Q: What are the two sequences?

A: The target, a MurR/RpiR family transcriptional regulator from Lactobacillus taiwanensis or possibly one domain of it, is: MENIIDKIYGQLNKMLASDQKIGKTIIEDPVKVMNVTIFHLAKRAEVSDASITRFCRNLSLSDFHELKIMLAQSVGRRESESLKKYLRMICKLH

The starting binder, a 113-residue nanobody, is: QVQLVESGGGLVQPGRSLRLSCAASGYDGLIVLMAWYRQAPGKQRELVASILESGSTLYADSVKGRFTISRDNGKNTVYLQMNSLKPEDTAVYYCNVNFSGYWGQGTQVTVSS

This is the structural model for those sequences.
Amino acid sequence: MENIIDKIYGQLNKMLASDQKIGKTIIEDPVKVMNVTIFHLAKRAEVSDASITRFCRNLSLSDFHELKIMLAQSVGRRESESLKKYLRMICKLH
Amino acid sequence: QVQLVESGGGLVQPGRSLRLSCAASGYDGLIVLMAWYRQAPGKQRELVASILESGSTLYADSVKGRFTISRDNGKNTVYLQMNSLKPEDTAVYYCNVNFSGYWGQGTQVTVSS
């Protein structure tokens, strides 16, 4: 299964300028993006709210809510790997 | 405090190779993407190559087939193997994480006969 961050990254060079701004903003801090409103993301990426909706649809997502779900899945997988490293380190200290 | 330390630059003749390295430390958050940029005198900094933790890569058209980006899992270190170097590759090379605003000092690459 391709995670949404990989999908955004793979299309980044082919995106229009507004979509590139959104994609880069997401990659910069995906955890923050999944916790903010569409208005906040649009402001941070310097695009319109409508641009966020179009961006989602260009990724075959229905809306920003679905984008947030996909980001949470991608972040959850990565945090699980980081937690594994942390737990192994703690176990070695004990 | 984020630190990005680039190394491996130098003066080489056209057609030769160099290998750049960059170690990232102190980044608060997930390092999803690592990238190399370059900036020649009087020009804007441009993306050269980028690589996701998954191994997916992107290259600028001007370096495709000559440069190879790679990363070391677990060391937060990115590399750039630069083959068949040309004078137009002359620049200061910078690494970056996550398209962030953090930058190091860079490493100078000069290709001159």
């Amino acid at each position: 299964m391709e995670n949404i961050i990989d999908k955004i990254y793979g299309q980044l060079n082919k995106m229009l300028a507004s979509d590139q701004k959104i994609g880069k903003t997401i990659i910069e801090d995906p955890v923050k993006v999944m916790n903010v409103t569409i208005f906040h993301l649009a402001k941070r990426a310097e695009v319109s709210d409508a641009s966020i909706t179009r961006f989602c649809r260009n990724l075959s997502l229905s809306d920003f809510h679905e984008l947030k779900i996909m980001l949470a899945q991608s972040v959850g997988r990565r945090e699980s790997e980081s937690l594994k490293k942390y737990l192994r380190m703690i176990c070695k200290l004990h | 405090q984020v630190q990005l330390v680039e190394s491996g630059g130098g003066l080489v003749q056209p057609g030769r190779s160099l290998r750049l390295s960059c170690a990232a430390s102190g980044y608060d958050g997930l390092i999803v993407l690592m990238a190399w940029y370059r900036q020649a005198p009087g020009k804007q900094r441009e993306l050269v190559a980028s690589i996701l933790e998954s191994g997916s890569t992107l290259y600028a058209d001007s370096v495709k087939g000559r440069f190879t980006i790679s990363r070391d899992n677990g060391k937060n270190t990115v590399y750039l193997q630069m083959n068949s170097l040309k004078p137009e590759d002359t620049a200061v090379y910078y690494c970056n994480v996550n398209f962030s605003g953090y930058w190091g000092q860079g490493t100078q690459v000069t290709v001159s006969s």

Q: Where does the nanobody sit?

A: On a mostly helical surface. Its CDR2 loop covers target Asp6 and Tyr9, CDR3 meets target Leu12, Lys24, Ile27 and Glu28, and both CDR1 and CDR2 reach target Arg78. Numbering runs sequentially along each chain, not by an antibody scheme. All structures and binding effects here come from computation rather than measurement.

Q: Each variant builds on the running best, initially the starting design. What does Leu52→Tyr in CDR2 do?

A: It ranks worse. Binder Leu52 lies against target Asp6 and Tyr9, and with tyrosine there the complex has no reliable predicted arrangement. The ring may be too large for that space.

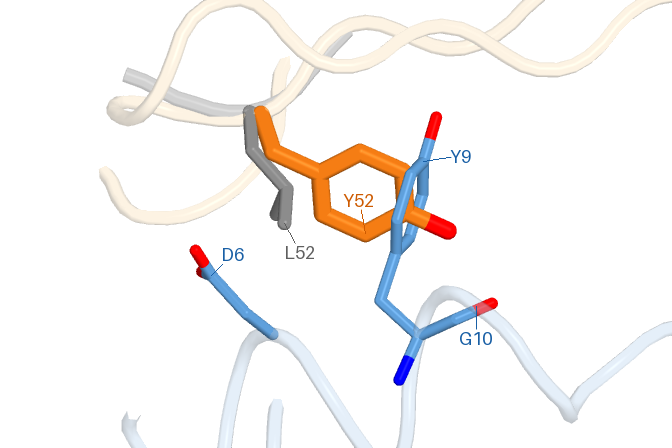
Leu52→Tyr overlaid on the earlier pose near target Asp6, Tyr9 and Gly10, with the old side chain gray, the new one orange and target residues blue. These views use one predicted model apiece and draw its polar contacts as dashes; the text goes by what most predictions agree on, which may be fewer bonds.

Q: What about Tyr27→Ser and Leu30→Phe in CDR1, with Ser54→Asp in CDR2 and Ser100→Thr in CDR3?

A: Together they are a predicted loss. In the starting design, binder Tyr27 and Ser100 graze target Glu28, Leu30 rests on target Arg78, and Ser54 hydrogen-bonds to target Asp6. The variant's placement is uncertain. An aspartate facing Asp6 could be repelled, but no single substitution can be blamed.

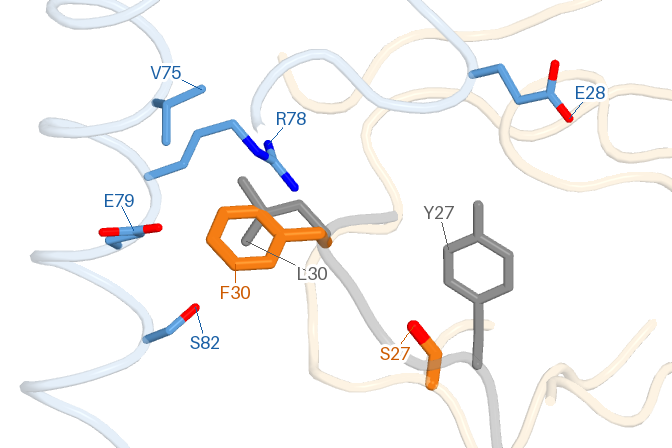
Leu30→Phe and Tyr27→Ser overlaid on the earlier pose, with target Glu28, Val75 and Arg78.

Q: And Leu30→Tyr alone?

A: It is predicted to be damaging. The binder's leucine touches target Arg78, whereas the tyrosine variant cannot be placed with confidence. This position may suit an aliphatic side chain better than a bulky ring.

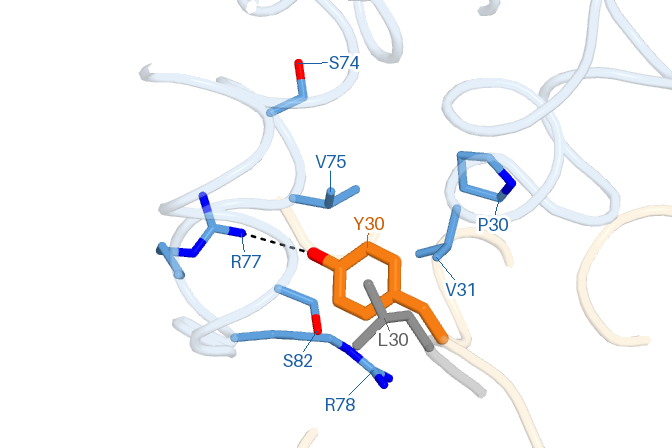
Leu30→Tyr with target Pro30, Val75 and Arg78.

Q: How does Phe99→Tyr in CDR3 fare?

A: It ranks better and becomes the running best. Either ring nestles against target Leu12, Ile27 and Lys24, whose long side chain also offers nonpolar surface. The added hydroxyl makes no identified hydrogen bond, so the contacts leave the gain unexplained.

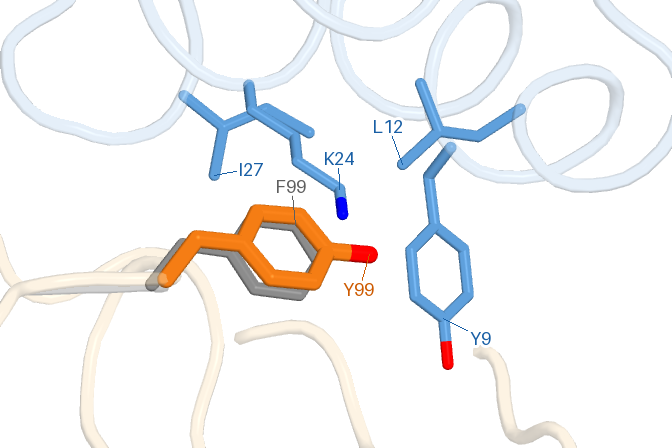
Phe99→Tyr with target Tyr9, Leu12, Lys24 and Ile27.

Q: What happens with Ser100→Tyr next door?

A: It is predicted to weaken binding, so serine stays. Binder Ser100 only brushes target Glu28, and the tyrosine finds no lasting partner. Backbone hydrogen bonds from binder Ser50 and Leu58 to target Tyr9 also disappear. The ring apparently adds bulk without adding interface.

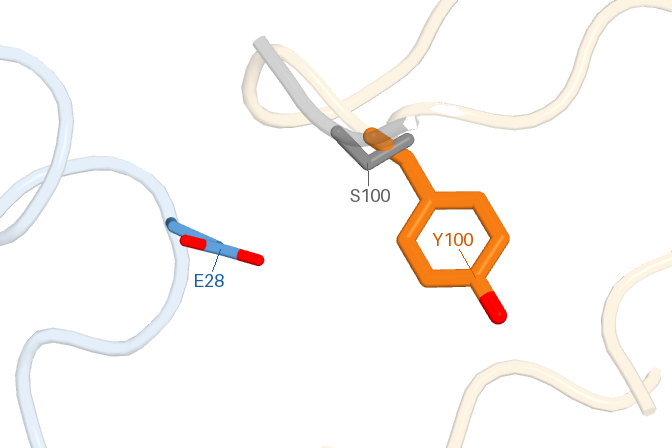
Ser100→Tyr beside target Glu28.

Q: What of Ile51→Val in CDR2?

A: It is predicted to be tolerated, ranking about level, and is not carried forward. Both residues make only glancing contact with target Tyr9, so the missing methyl group probably matters little.

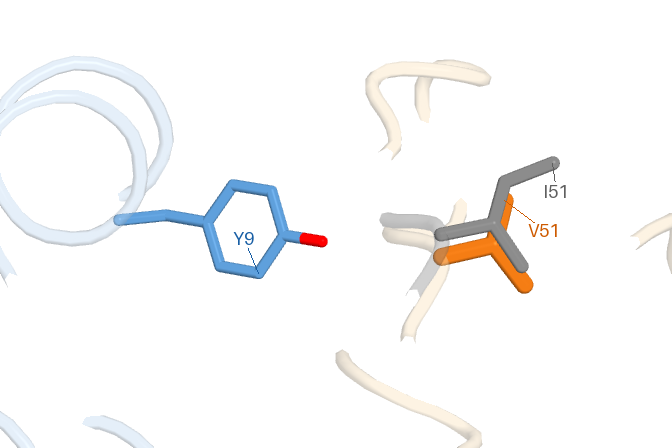
Ile51→Val beside target Tyr9.

Q: And Glu53→Leu, in the same loop?

A: It is a large predicted gain and the new running best. Binder Glu53 forms a salt bridge with target Arg78, while leucine keeps only the packing against it. Binder Tyr99 now also reaches target Tyr9. Meanwhile, binder Leu30 leaves Arg78, and Ser50 and Leu58 lose their backbone hydrogen bonds to Tyr9.

Exposed salt bridges often contribute little, because water competes for both charges. Giving this one up may let the nanobody settle into a better fit.

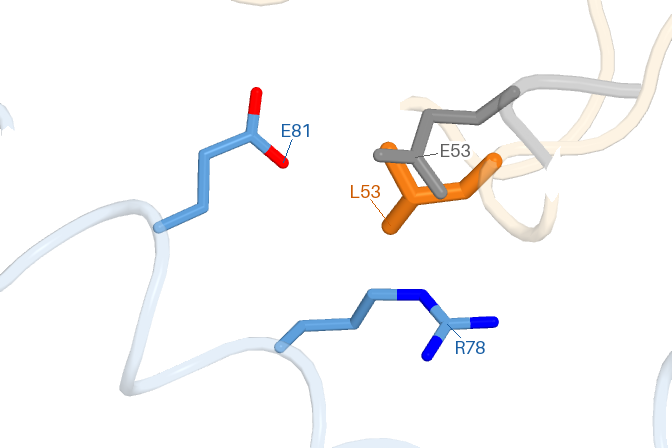
Glu53→Leu with target Arg78 and Glu81.

Q: What does Val32→Met in CDR1 do?

A: It ranks far worse and is dropped. Methionine touches target Ile5 and Pro30, just as valine does, but binder Asn98 loses its packing and hydrogen bond with target Ile27, and Tyr99 leaves target Tyr9. Binder Ser50, Ser56 and Leu58 gain contacts with Tyr9, evidently without compensating. The longer side chain may tilt CDR3 away from the target.

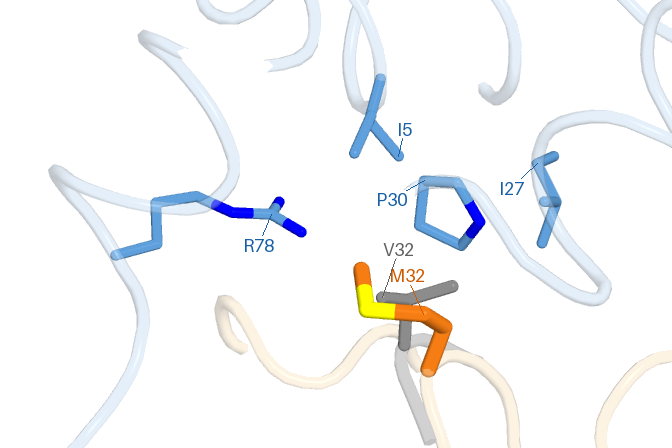
Val32→Met with target Ile5, Ile27, Pro30 and Arg78.

Q: How about Gly29→Arg, Leu30→Ile, Ser56→Asn and Tyr99→Phe together?

A: The set is predicted to strengthen binding, and all four enter the running best. Binder Gly29 has no stable contact, whereas arginine forms salt bridges with target Glu28 and Asp29. Binder Ile30 keeps leucine's contact with target Val75 and adds target Pro30. Asn56 hydrogen-bonds to target Asp6 as serine does, and Phe99 keeps the tyrosine's neighbors.

A positive charge beside two acids is an appealing explanation, but this variant cannot apportion credit, nor show that returning to phenylalanine helps.

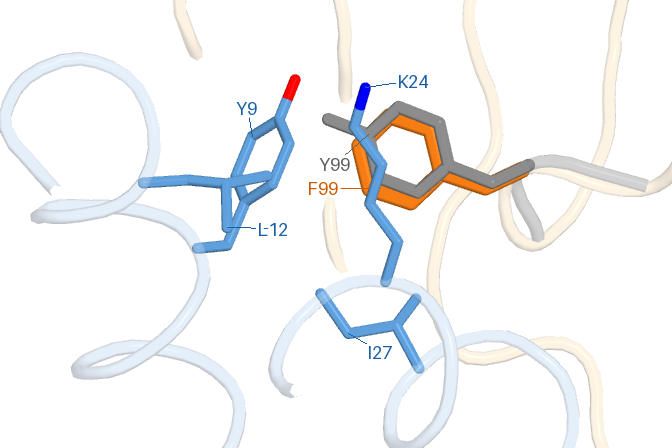
Tyr99→Phe with target Tyr9, Leu12, Lys24 and Ile27.

Q: What does Val32→Ala do?

A: It is predicted to bind worse. In the running best, binder Val32 sits among target Ile5, Ile27 and Pro30, and alanine reaches only Ile5. Removing two methyl groups probably leaves this hydrophobic patch underfilled.

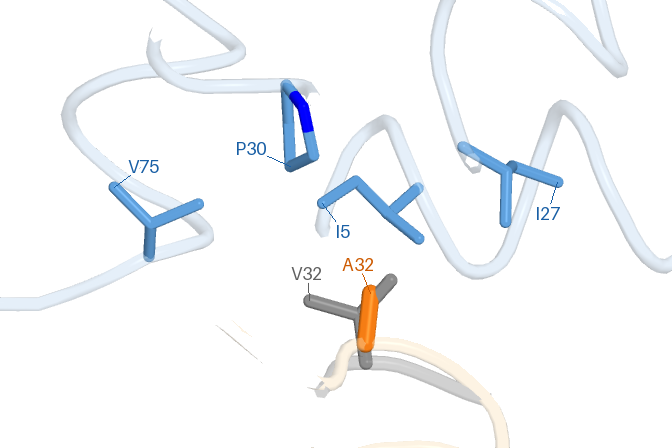
Val32→Ala with target Ile5, Ile27, Pro30 and Val75.

Q: And Arg29→Pro, Val32→Pro, Ser54→His and Asn98→Glu?

A: They give a large predicted loss, with no dependable pose. The substitutions replace the binder's salt-bridging arginine, its valine on the hydrophobic patch and a hydrogen-bond partner of target Asp6. They also replace binder Asn98, which hydrogen-bonds to the backbone of target Ile27 and Glu28. Two prolines could distort CDR1, though the effects cannot be separated.

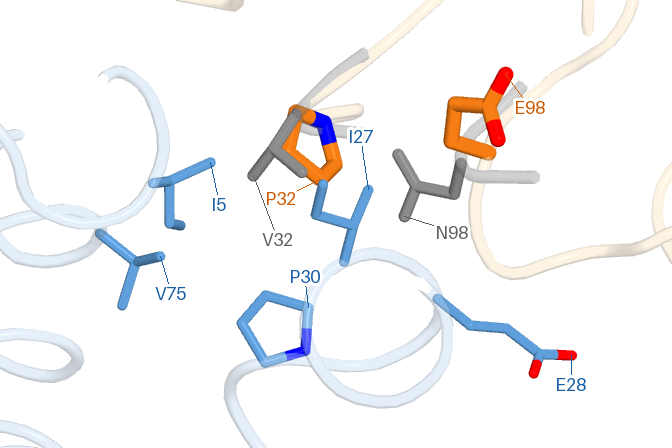
Val32→Pro and Asn98→Glu overlaid on the earlier pose, with target Ile5, Ile27, Glu28 and Pro30.

Q: What about Ser54→Gly by itself?

A: It ranks worse. The binder's serine hydrogen-bonds to target Asp6, while glycine merely skims target Arg78. Binder Val32 also loses touch with target Pro30. The hydroxyl seems to help hold CDR2 in place, and glycine may additionally loosen the loop.

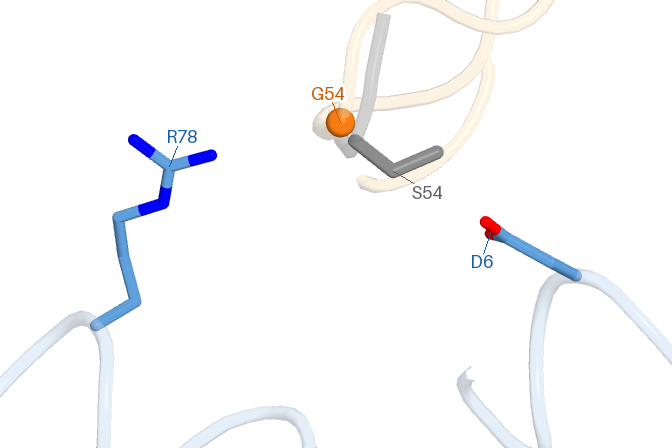
Ser54→Gly with target Asp6 and Arg78.

Q: How does Asn56→Tyr fare?

A: It is predicted to be neutral, and the running best keeps asparagine. The binder trades a hydrogen bond to target Asp6 for ring packing against target Asp6, Tyr9 and Gly10, and its Leu52 gains contact with target Ile5. The exchange appears roughly even.

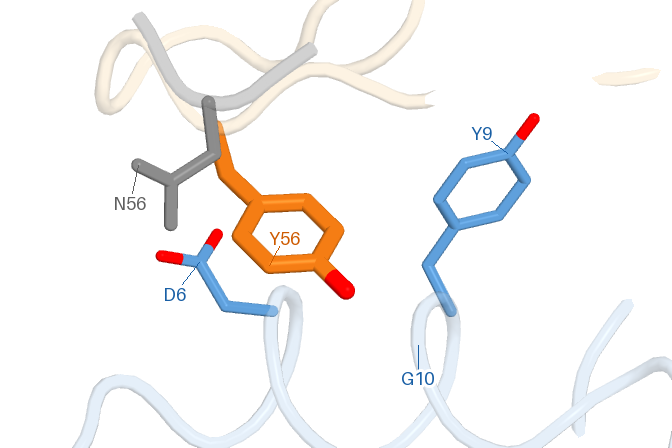
Asn56→Tyr with target Asp6, Tyr9 and Gly10.

Q: What do Ile30→Ala, Val32→Ser, Leu52→Pro and Asn98→Glu do together?

A: They are predicted to be highly damaging, and the variant has no clear position on the target. Three binder side chains that cover target Pro30, Val75, Ile5, Ile27 and Tyr9 are replaced at once, along with the asparagine that engages the target's backbone. Lost hydrophobic packing is a plausible cause, but each substitution's share is unknown.

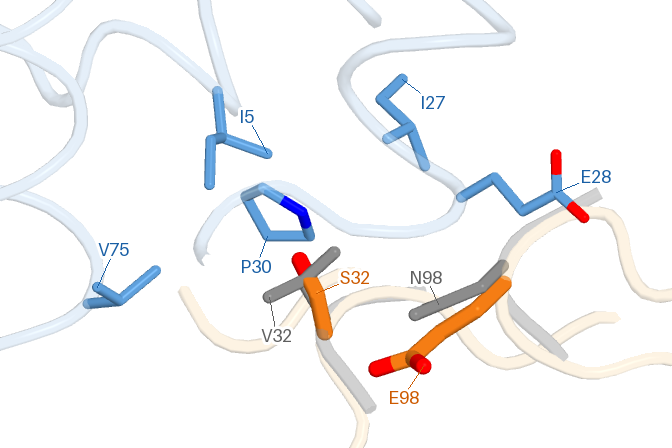
Asn98→Glu and Val32→Ser overlaid on the earlier pose, with target Ile5, Ile27, Glu28 and Pro30.

Q: And Leu52→Ile?

A: It ranks far worse. Isoleucine still touches target Asp6 and Tyr9, but binder Ile30 moves from target Pro30 and Val75 to Glu79, and Val32 loses target Ile5. Binder Ser50 and Asn56 gain contacts with Tyr9. Branching closer to the backbone may shift the whole nanobody, pulling CDR1 off its hydrophobic patch. Given the tyrosine result too, position 52 seems sensitive to shape.

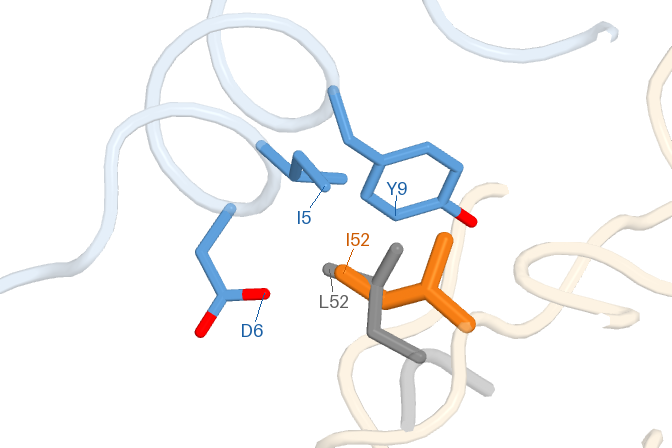
Leu52→Ile with target Ile5, Asp6 and Tyr9.

Q: What of Arg29→His, Ser54→His, Asn98→Glu and Phe99→Pro?

A: This variant is predicted to bind far worse, and no convincing complex emerges. The binder gives up the ring that lies on target Tyr9, Leu12, Lys24 and Ile27, while polar contacts in all three loops are altered. Glutamate at 98 would bring negative charge near target Glu28 and cannot donate hydrogen bonds as asparagine does, but its own effect is not isolated.

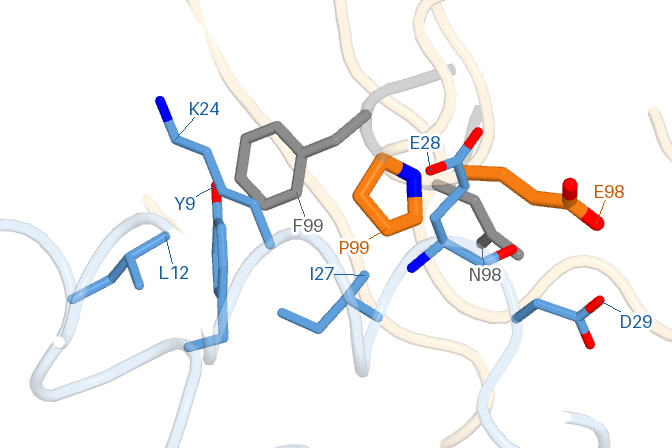
Phe99→Pro and Asn98→Glu overlaid on the earlier pose, with target Tyr9, Leu12, Ile27 and Glu28.

Q: What does Arg29→Tyr do alone?

A: It is a predicted loss. Tyrosine still lies against target Asp29 but cannot make arginine's salt bridges with Glu28 and Asp29. Binder Tyr27 also loses its hydrogen bond to the backbone of target Glu28. This suggests that charge matters here beyond simple contact.

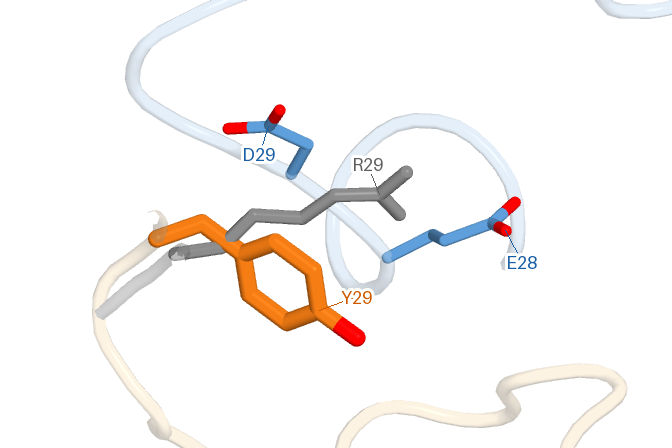
Arg29→Tyr with target Glu28 and Asp29.

Q: And Val32→Ser alone?

A: It is predicted to weaken binding greatly. Serine scarcely reaches target Ile5 and Pro30 and misses Ile27, and binder Ile30 also slips off Pro30. Being both small and polar, it probably suits this nonpolar patch even less than alanine.

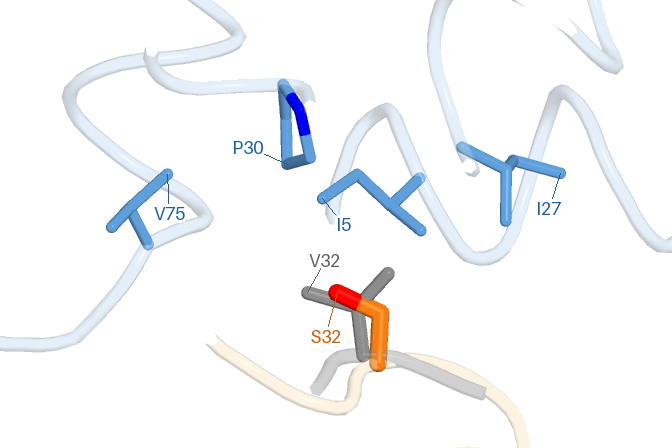
Val32→Ser with target Ile5, Ile27, Pro30 and Val75.

Q: What about Ser50→Trp in CDR2?

A: It ranks far worse. Binder Ser50 sits against target Tyr9 and hydrogen-bonds to it, while the tryptophan variant has no trustworthy placement. The large indole likely takes up room that Tyr9 needs.

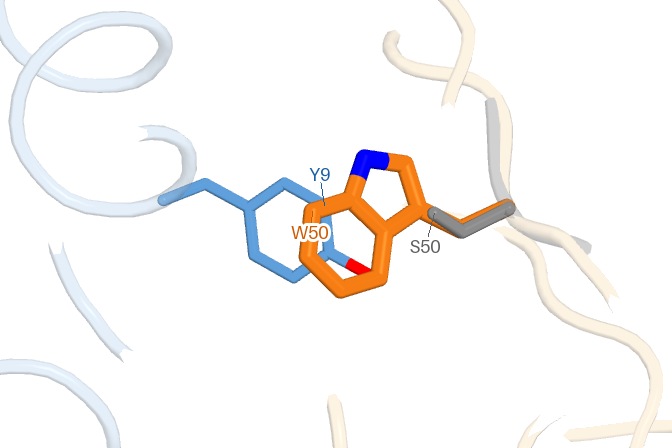
Ser50→Trp overlaid on the earlier pose, beside target Tyr9.

Q: Which design is best overall?

A: The one carrying Gly29→Arg, Leu30→Ile, Glu53→Leu and Ser56→Asn, with position 99 back at its original phenylalanine. It ranks far better than the start, and its interface is predicted with confidence.

Its sequence is: QVQLVESGGGLVQPGRSLRLSCAASGYDRIIVLMAWYRQAPGKQRELVASILLSGNTLYADSVKGRFTISRDNGKNTVYLQMNSLKPEDTAVYYCNVNFSGYWGQGTQVTVSS

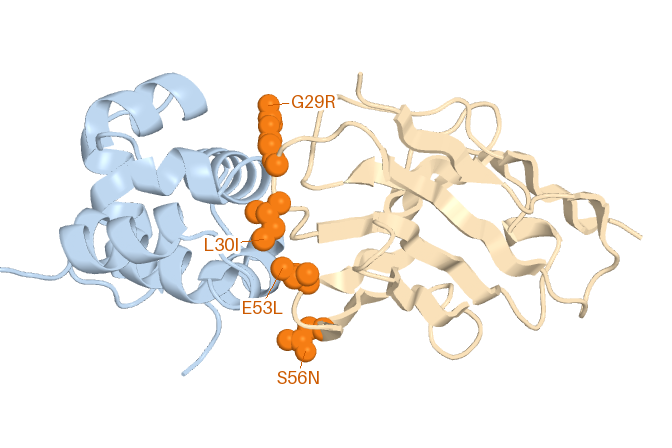
The whole final complex, with the target pale blue, the binder pale orange and side chains that differ from the start as orange spheres.

Q: What does this target want from a binder?

A: The predictions favor closely fitted nonpolar side chains bordered by polar contacts. Binder Val32 suits the patch of target Ile5, Ile27 and Pro30, where alanine, serine and methionine all rank lower. Beside it, aliphatic Ile30 covers target Pro30 and Val75. Target Tyr9 is surrounded by binder Leu33, a small Ser50, Leu52 and an aromatic ring at 99, which also covers target Leu12, Lys24 and Ile27.

Around that core, they favor a positive charge at binder position 29 for target Glu28 and Asp29, and a serine at 54 to hydrogen-bond to target Asp6. Asn98 is worth keeping for its bonds to the target's backbone, although it is never changed alone. Leucine is preferred to glutamate at 53, despite making no notable target contact in the final model. Positions 51 and 56 allow some latitude.

They disfavor tyrosine at binder positions 29, 30, 52 and 100, tryptophan at 50, isoleucine at 52 and glycine at 54. Extra contacts with target Tyr9 appear to be a poor trade when they cost the packing around target Ile5, Ile27 and Pro30.